Client: How does a binder cover a patch where exposed hydrophobic side chains and glycine-containing loops lie among aspartates and an arginine? The target is a dinitrogenase iron-molybdenum cofactor biosynthesis domain-containing protein from Desulfovibrionaceae.

Target sequence: MSHRLLIPLFNDDVAPRFDLATDVMLVKISSDNKLHERIIVLPQASADDLCALATSDNTHAVICGGIDDEHYQYLVWKGIKILDDVIGPVEKVLAAYKTGKLTAGINFHATPVSFS

Starting minibinder: MTKKEKQKIAAQEIAEIAIRLLKKDNKKKPNKEYERYIDVLEKRREDLEKSGGNPSDRLLTSVRVFGSGTVEHLREQGVKSKDLDKIEKLIKKL

Predicted starting complex, target first:
């Protein structure tokens, strides 16, 4: 059985602000540790809509930058794991997640890099 | 003074310096990422004011992360300032 990640985006990076992201990466990680990614575009930036999306998509973990305490506590209350205050390219973030090395508060030194 | 109270003072100073430097550089060359960093740091400054003498570890971590990110971004843009060094020294107190 797979589990799912929700990652608000800013260009190729994790969005610095959870509440201002309109591009969102939804990641499904299969039991063999393969990633299946898709990007959706929200009609407007909304922390409430991101939280609702995380709930409705059965998200296991949210990986994000800065998030308000209200929305952080909402996700905790819903049993969704939060890795907040993450800075850097999504590619590096996902690589760290797959190896169990991603923790809240990690700053990757980023060169602007598109996904290859 | 408790460890948490010392960490609060350091974190407040990090946020104040980082916001000032980002705003200064943003006037020269507007950058939406700087604006988002400023917004996060402003919110964390408010949270620090409300924390009393016991800021949470999450709050201190957030200030450290966005403080170090500020130093990284500004140095990449060629900014040289003793204030960047000061942020780095203050981060070690968190």
């Amino acid at each position: 059985m797979s589990h799912r990640l929700l990652i608000p985006l800013f260009n190729d990076d994790v969005a610095p602000r959870f509440d201002l992201a309109t591009d969102v990466m939804l990641v499904k990680i299969s039991s063999d540790n393969k990633l299946h990614e898709r990007i959706i575009v929200l009609p407007q930036a909304s922390a409430d809509d991101l939280c609702a999306l995380a709930t409705s998509d059965n998200t296991h973990a949210v990986i994000c930058g800065g998030i308000d305490d209200e929305h952080y506590q909402y996700l905790v209350w819903k049993g969704i794991k939060i890795l907040d205050d993450v800075i850097g390219p999504v590619e590096k973030v996902l690589a760290a997640y797959k190896t169990g090395k991603l923790t809240a508060g990690i700053n990757f030194h980023a060169t602007p890099v598109s996904f290859s | 003074m408790t460890k948490k109270e010392k960490q609060k003072i350091a974190a407040q100073e990090i946020a104040e310096i980082a916001i000032r430097l980002l705003k200064k550089d943003n006037k020269k060359k507007p950058n939406k990422e700087y604006e988002r960093y400023i917004d996060v740091l402003e919110k964390r400054r408010e949270d620090l004011e409300k924390s009393g003498g016991n800021p949470s570890d999450r709050l201190l971590t957030s200030v450290r992360v966005f403080g170090s990110g500020t130093v990284e971004h500004l140095r990449e843009q060629g900014v040289k300032s003793k204030d960047l060094d000061k942020i780095e020294k203050l981060i070690k107190k968190l």

Consultant: It has to bury the nonpolar surface while giving nearby charges and backbone groups suitable partners. This 94-residue design approaches with its second and third helices. All the structures and outcomes here are computed predictions about the interface, not measurements.

Client: What does Glu33→Pro do? The binder's Glu33, on helix 2, rests against target Phe10, near the like charge of Asp13.

Consultant: Predicted affinity is essentially unchanged, so the starting design remains the reference, the best design so far. Proline also touches Phe10. Any relief from repulsion may be small, or offset by proline's poor fit in a helix.

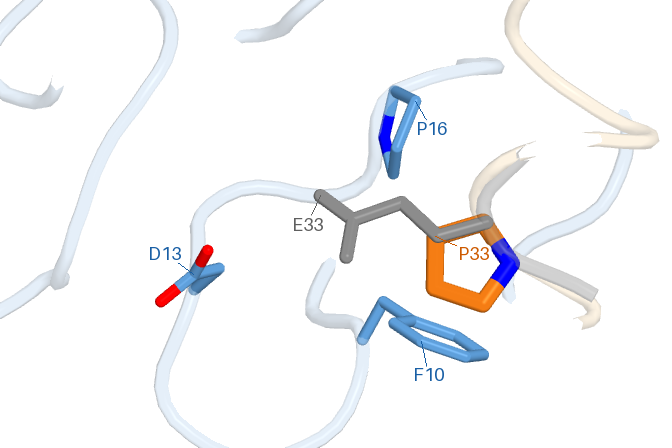
Glu33→Pro beside target Phe10, Asp13 and Pro16, with the old side chain gray, the new one orange and target residues blue. Each close-up shows one of several predicted models, with close polar atoms joined by dashes; the text follows the consensus of the predictions, so the two can differ.

Client: And Glu72→Tyr, on helix 3? The glutamate lies against target His109.

Consultant: This edit is expected to enhance affinity, and the mutant becomes the reference. Tyrosine meets the same histidine. Either the added ring or the removed negative charge could be responsible.

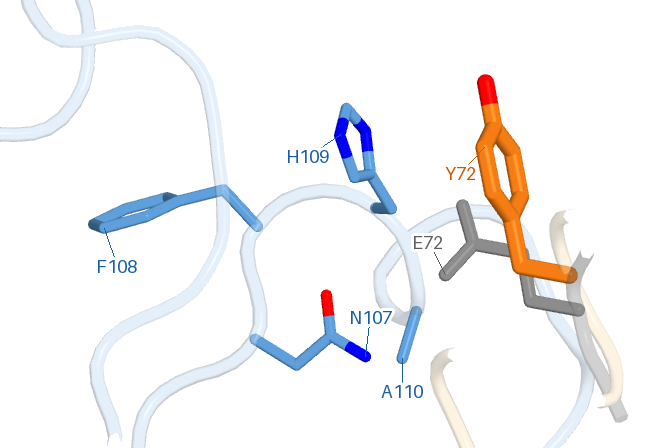
Glu72→Tyr near target Asn107, Phe108 and His109.

Client: What about Phe66→Thr? That helix 3 ring sits on target Gly66 and Ile87.

Consultant: Predicted affinity falls sharply, and the mutant has no reliable bound arrangement. Glycine leaves its backbone accessible to a flat ring, and a short, polar threonine probably cannot cover that surface.

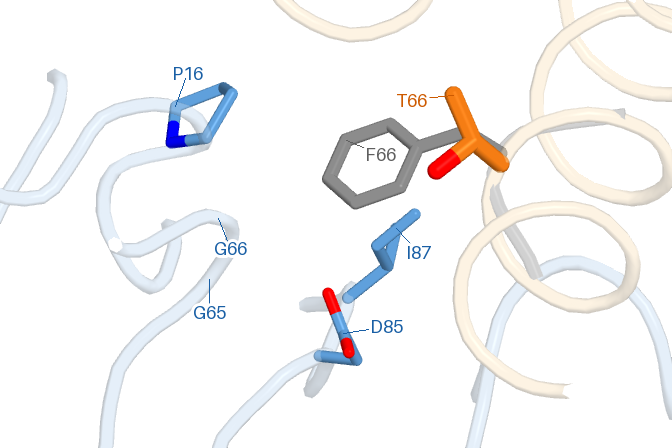
Phe66→Thr, laid onto the earlier design's pose, near target Pro16, Gly66 and Ile87.

Client: On helix 2, Val40 touches target Arg17. How does Val40→Tyr fare?

Consultant: It comes out far behind in the prediction. The binder cannot be placed with confidence, so there are no new contacts to interpret. Tyrosine may simply be too bulky for the space.

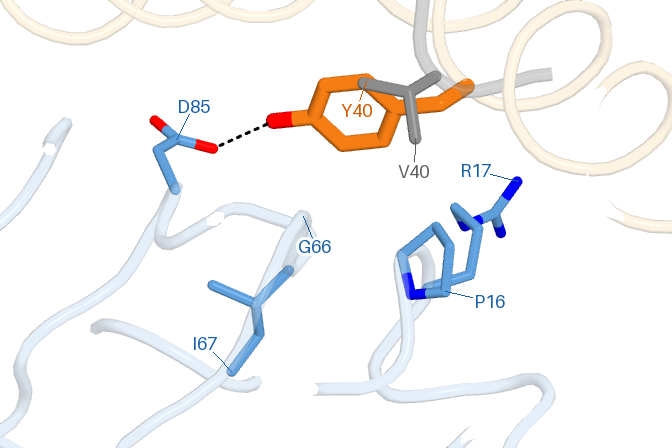
Val40→Tyr near target Pro16, Arg17 and Ile67.

Client: Suppose the ring over target Gly66 and Ile87 is replaced another way, with Phe66→Leu?

Consultant: That mutant is expected to be a much weaker binder, again without a dependable pose. Leucine is hydrophobic, so taken with threonine, it suggests that this spot needs the reach or flat face of phenylalanine.

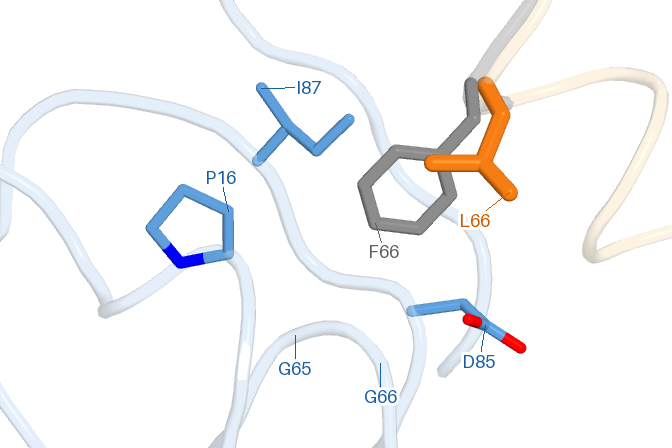
Phe66→Leu, laid onto the earlier design's pose, near target Gly65, Gly66 and Ile87.

Client: The binder's Lys32, on helix 2, only grazes target Phe10. What happens with Lys32→Glu?

Consultant: Predicted affinity rises, and Glu32 joins Tyr72 in the reference. The glutamate settles against Phe10, while binder Thr61 gains contact with target Gly105, and binder Phe66 with target Pro16. No new salt bridge appears, so the benefit may come from closer seating of both helices.

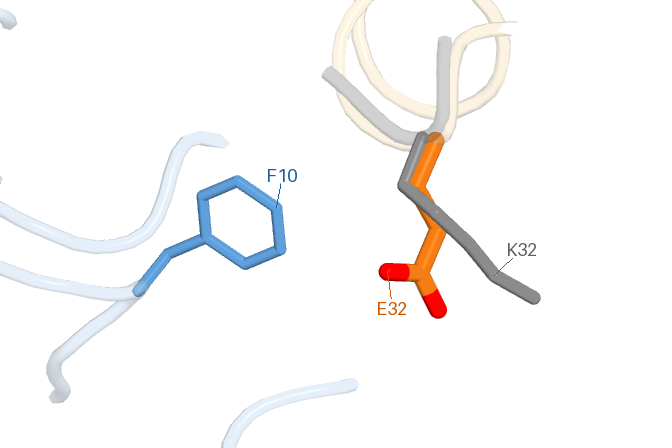
Lys32→Glu beside target Phe10.

Client: And Tyr37→Leu? This helix 2 tyrosine spans target Pro16 and Ile87.

Consultant: The edit is expected to reduce affinity greatly, and no convincing complex emerges. Aromatic rings pack well against proline, and the shorter, branched leucine probably cannot bridge the two nonpolar residues.

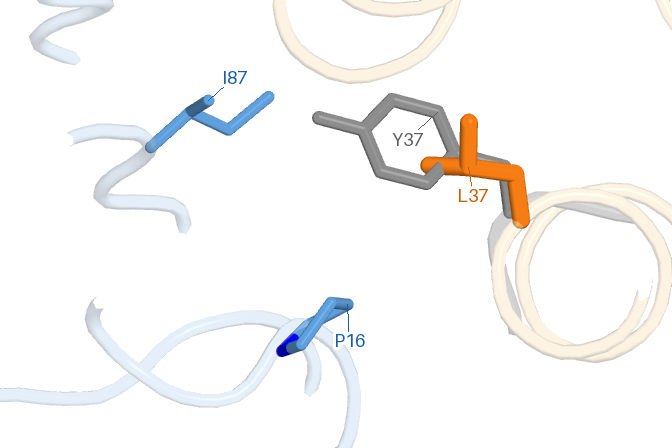
Tyr37→Leu beside target Pro16 and Ile87.

Client: Next door, binder Arg36 lies along target Phe10, Pro16, Arg17 and Leu20. What does Arg36→Gln do?

Consultant: It comes out far ahead in the prediction and is carried into the reference. Glutamine gives up Phe10, keeps the other contacts and hydrogen-bonds to the backbone of Arg17. Binder Phe66 also reaches target Gly65. A neutral amide plausibly helps both by satisfying a backbone group and by removing a positive charge beside the target's arginine.

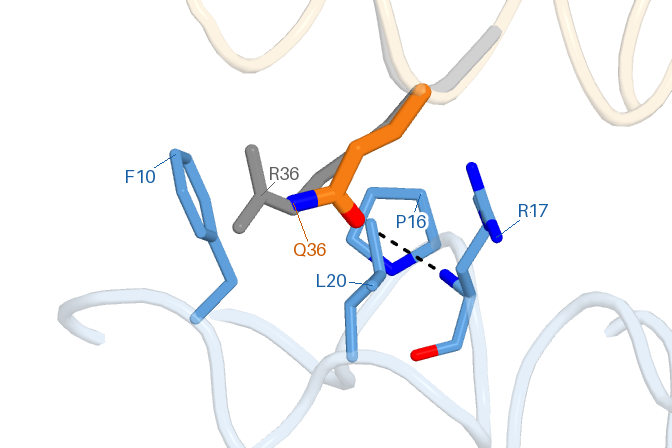
Arg36→Gln among target Phe10, Pro16, Arg17 and Leu20.

Client: What if that glutamine, with its backbone bond and its packing around target Arg17, undergoes Gln36→Lys?

Consultant: Predicted affinity drops steeply, so Gln36 stays. Lysine touches the same residues that arginine does but lacks the hydrogen bond, and binder Phe66 loses target Pro16 and Gly65. Both cations trail the amide, which supports the idea that neutrality, the backbone bond or both matter here.

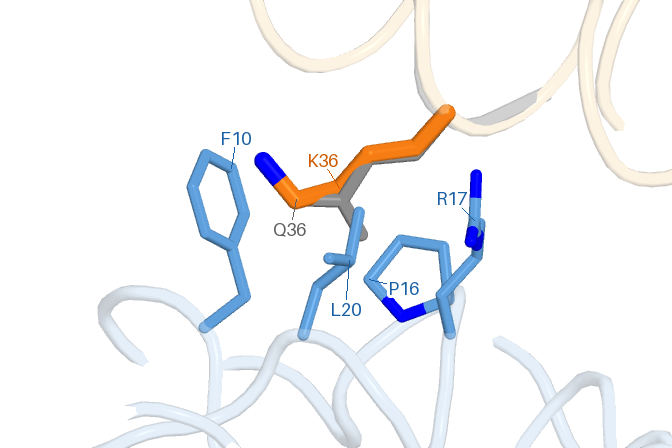
Gln36→Lys among target Phe10, Pro16, Arg17 and Leu20.

Client: How about Tyr72→Thr, where the binder's ring leans on target His109?

Consultant: The prediction puts the two about level, and the reference keeps tyrosine. Threonine still contacts His109 and adds a hydrogen bond to target Asn107. A ring therefore seems dispensable, though the new bond could be compensating for its loss.

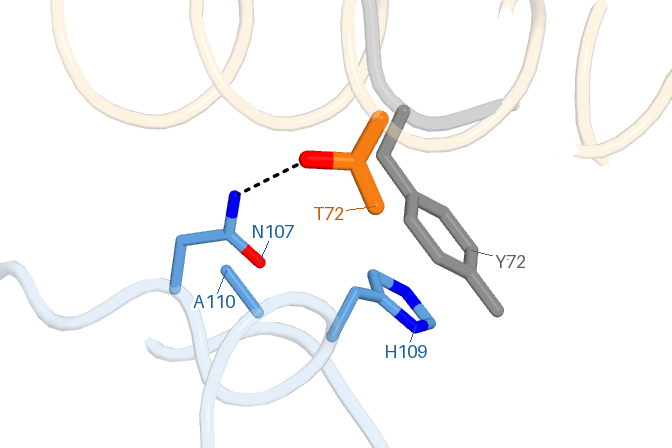
Tyr72→Thr near target Asn107, His109 and Ala110.

Client: Returning to the tyrosine across target Pro16 and Ile87, what does Tyr37→Met give?

Consultant: This mutant is expected to be a weaker binder. Methionine only brushes Pro16 and no longer packs against Ile87. Its flexibility may make it less disruptive than leucine, but neither appears to replace the broad aromatic surface.

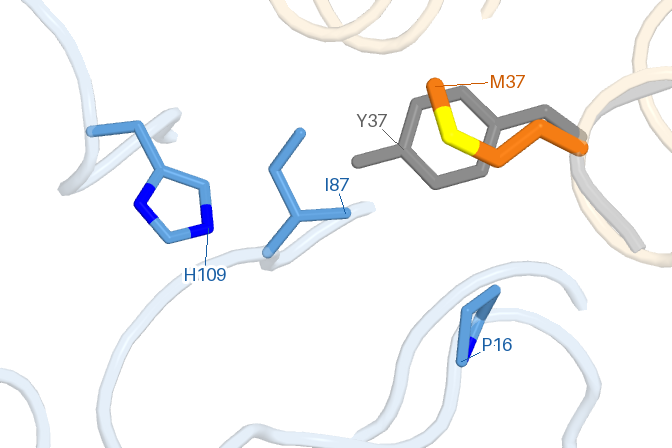
Tyr37→Met near target Pro16, Ile87 and His109.

Client: Ser68, on helix 3, hydrogen-bonds to target Asn107. What follows from Ser68→Lys?

Consultant: A large fall in predicted affinity. Lysine makes only glancing contact with target Asn107, Val113, Ser114 and Phe115. Besides the serine's bond, the binder loses the bond from Arg64 to the backbone of target Gly105, and the contact from Phe66 to target Gly65. The long side chain probably nudges the helix out of position.

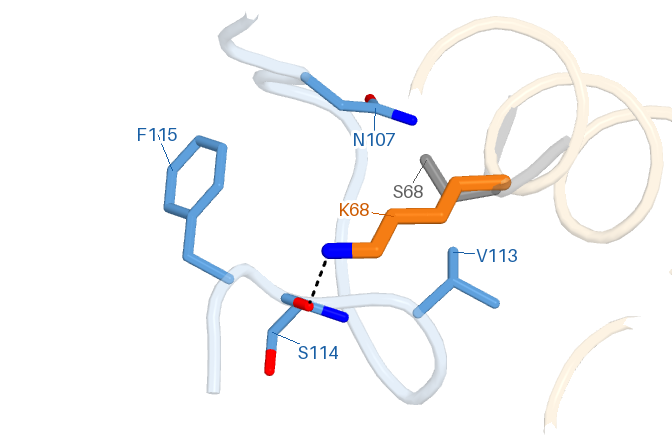
Ser68→Lys near target Asn107, Val113, Ser114 and Phe115.

Client: On the same helix, Ser62 hydrogen-bonds to target Asp85. What about Ser62→Glu?

Consultant: The mutant lands far behind the reference in the prediction, with no trustworthy placement on the target. The likely trouble is that a small hydrogen-bond donor gives way to a larger, negative group facing an aspartate.

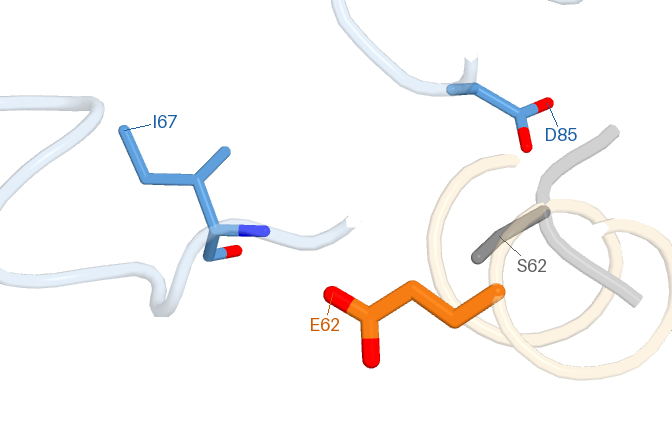
Ser62→Glu beside target Ile67 and Asp85.

Client: And Arg58→Glu? This helix 3 arginine forms salt bridges with target Asp69 and Asp84 and rests on the target's own Tyr72.

Consultant: Reversing that charge is expected to reduce affinity severely. Glutamate loses all those partners and scarcely reaches target Asp85. Elsewhere, binder Arg44 gains a salt bridge to Asp85, binder Val65 meets target Ile106, and binder Phe66 trades target Gly66 for Asp85. These gains apparently cannot make up for putting an acid in an acidic patch.

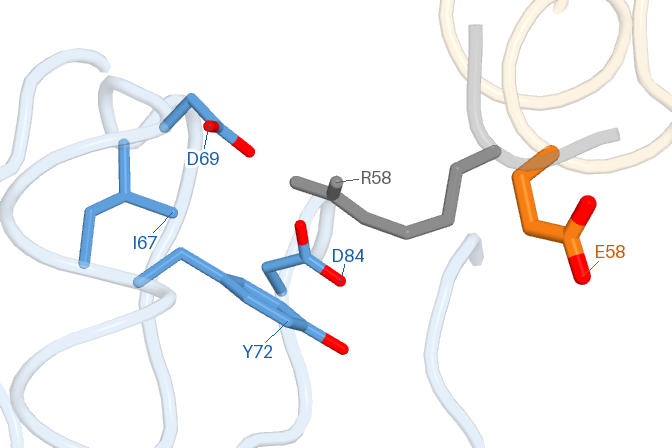
Arg58→Glu near target Asp69, Tyr72 and Asp84.

Client: What does Ser62→Lys do, in place of the hydroxyl bonded to target Asp85?

Consultant: Predicted affinity falls a long way, and the bound pose is uncertain. Lysine could in principle pair with aspartate, yet long side chains of either charge fare badly. That points to limited room, where serine's small size matters.

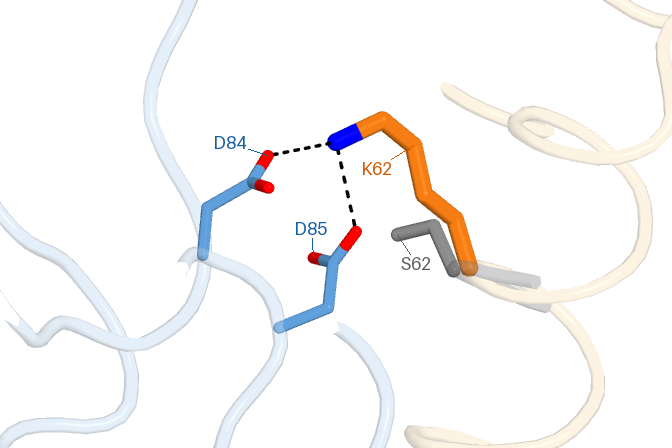
Ser62→Lys beside target Asp84 and Asp85.

Client: And the binder's Tyr72→His, at the contact with target His109?

Consultant: Expected affinity hardly moves, and the reference stands. Histidine keeps the His109 contact. Since tyrosine, threonine and histidine perform alike, the advantage over glutamate probably comes from shedding the negative charge.

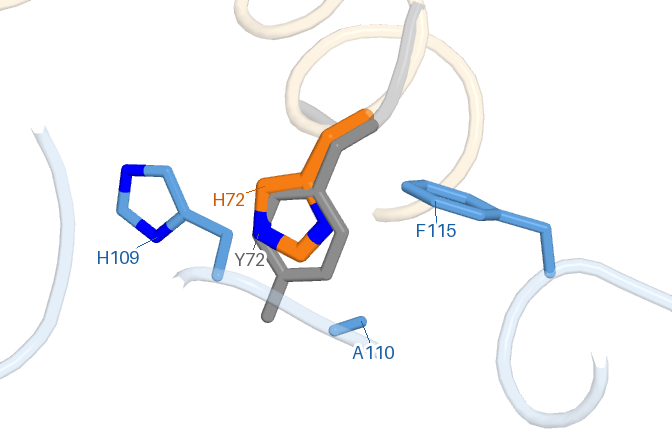
Tyr72→His near target His109, Ala110 and Phe115.

Client: Which design is best overall?

Consultant: The one carrying Lys32→Glu, Arg36→Gln and Glu72→Tyr. It is expected to be a much stronger binder than the starting design, and its interface is predicted with confidence.

Its sequence: MTKKEKQKIAAQEIAEIAIRLLKKDNKKKPNEEYEQYIDVLEKRREDLEKSGGNPSDRLLTSVRVFGSGTVYHLREQGVKSKDLDKIEKLIKKL

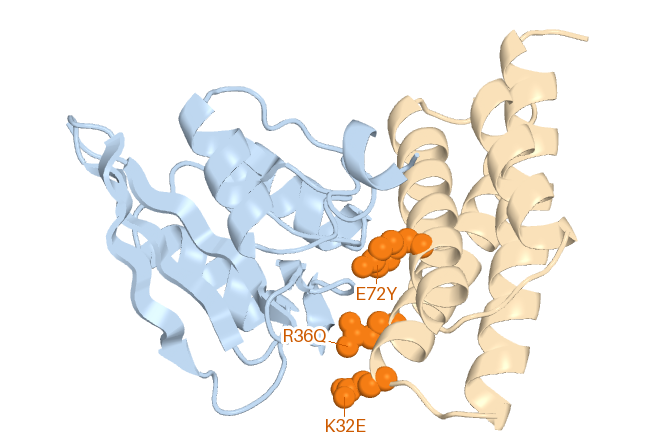
The whole final complex, with the target pale blue, the binder pale orange and the side chains that differ from the start as orange spheres.

Client: So what does this target want from a binder?

Consultant: The predictions favor aromatic rings at binder positions 37 and 66, covering target Pro16 and Ile87, with Phe66 extending over target Gly65 and Gly66. Around that core, they favor closely matched polar groups: a neutral amide at 36 for the backbone of target Arg17, arginine at 58 for target Asp69 and Asp84, and small serines at 62 and 68 for target Asp85 and Asn107. At the edges, glutamate is preferred to lysine at binder position 32, several uncharged side chains serve at 72, and proline makes little difference at 33.

They disfavor nonaromatic replacements in the core, a positive charge at 36, a negative charge at 58 or 72, and long or bulky side chains at 40, 62 and 68, even where the added charge looks complementary.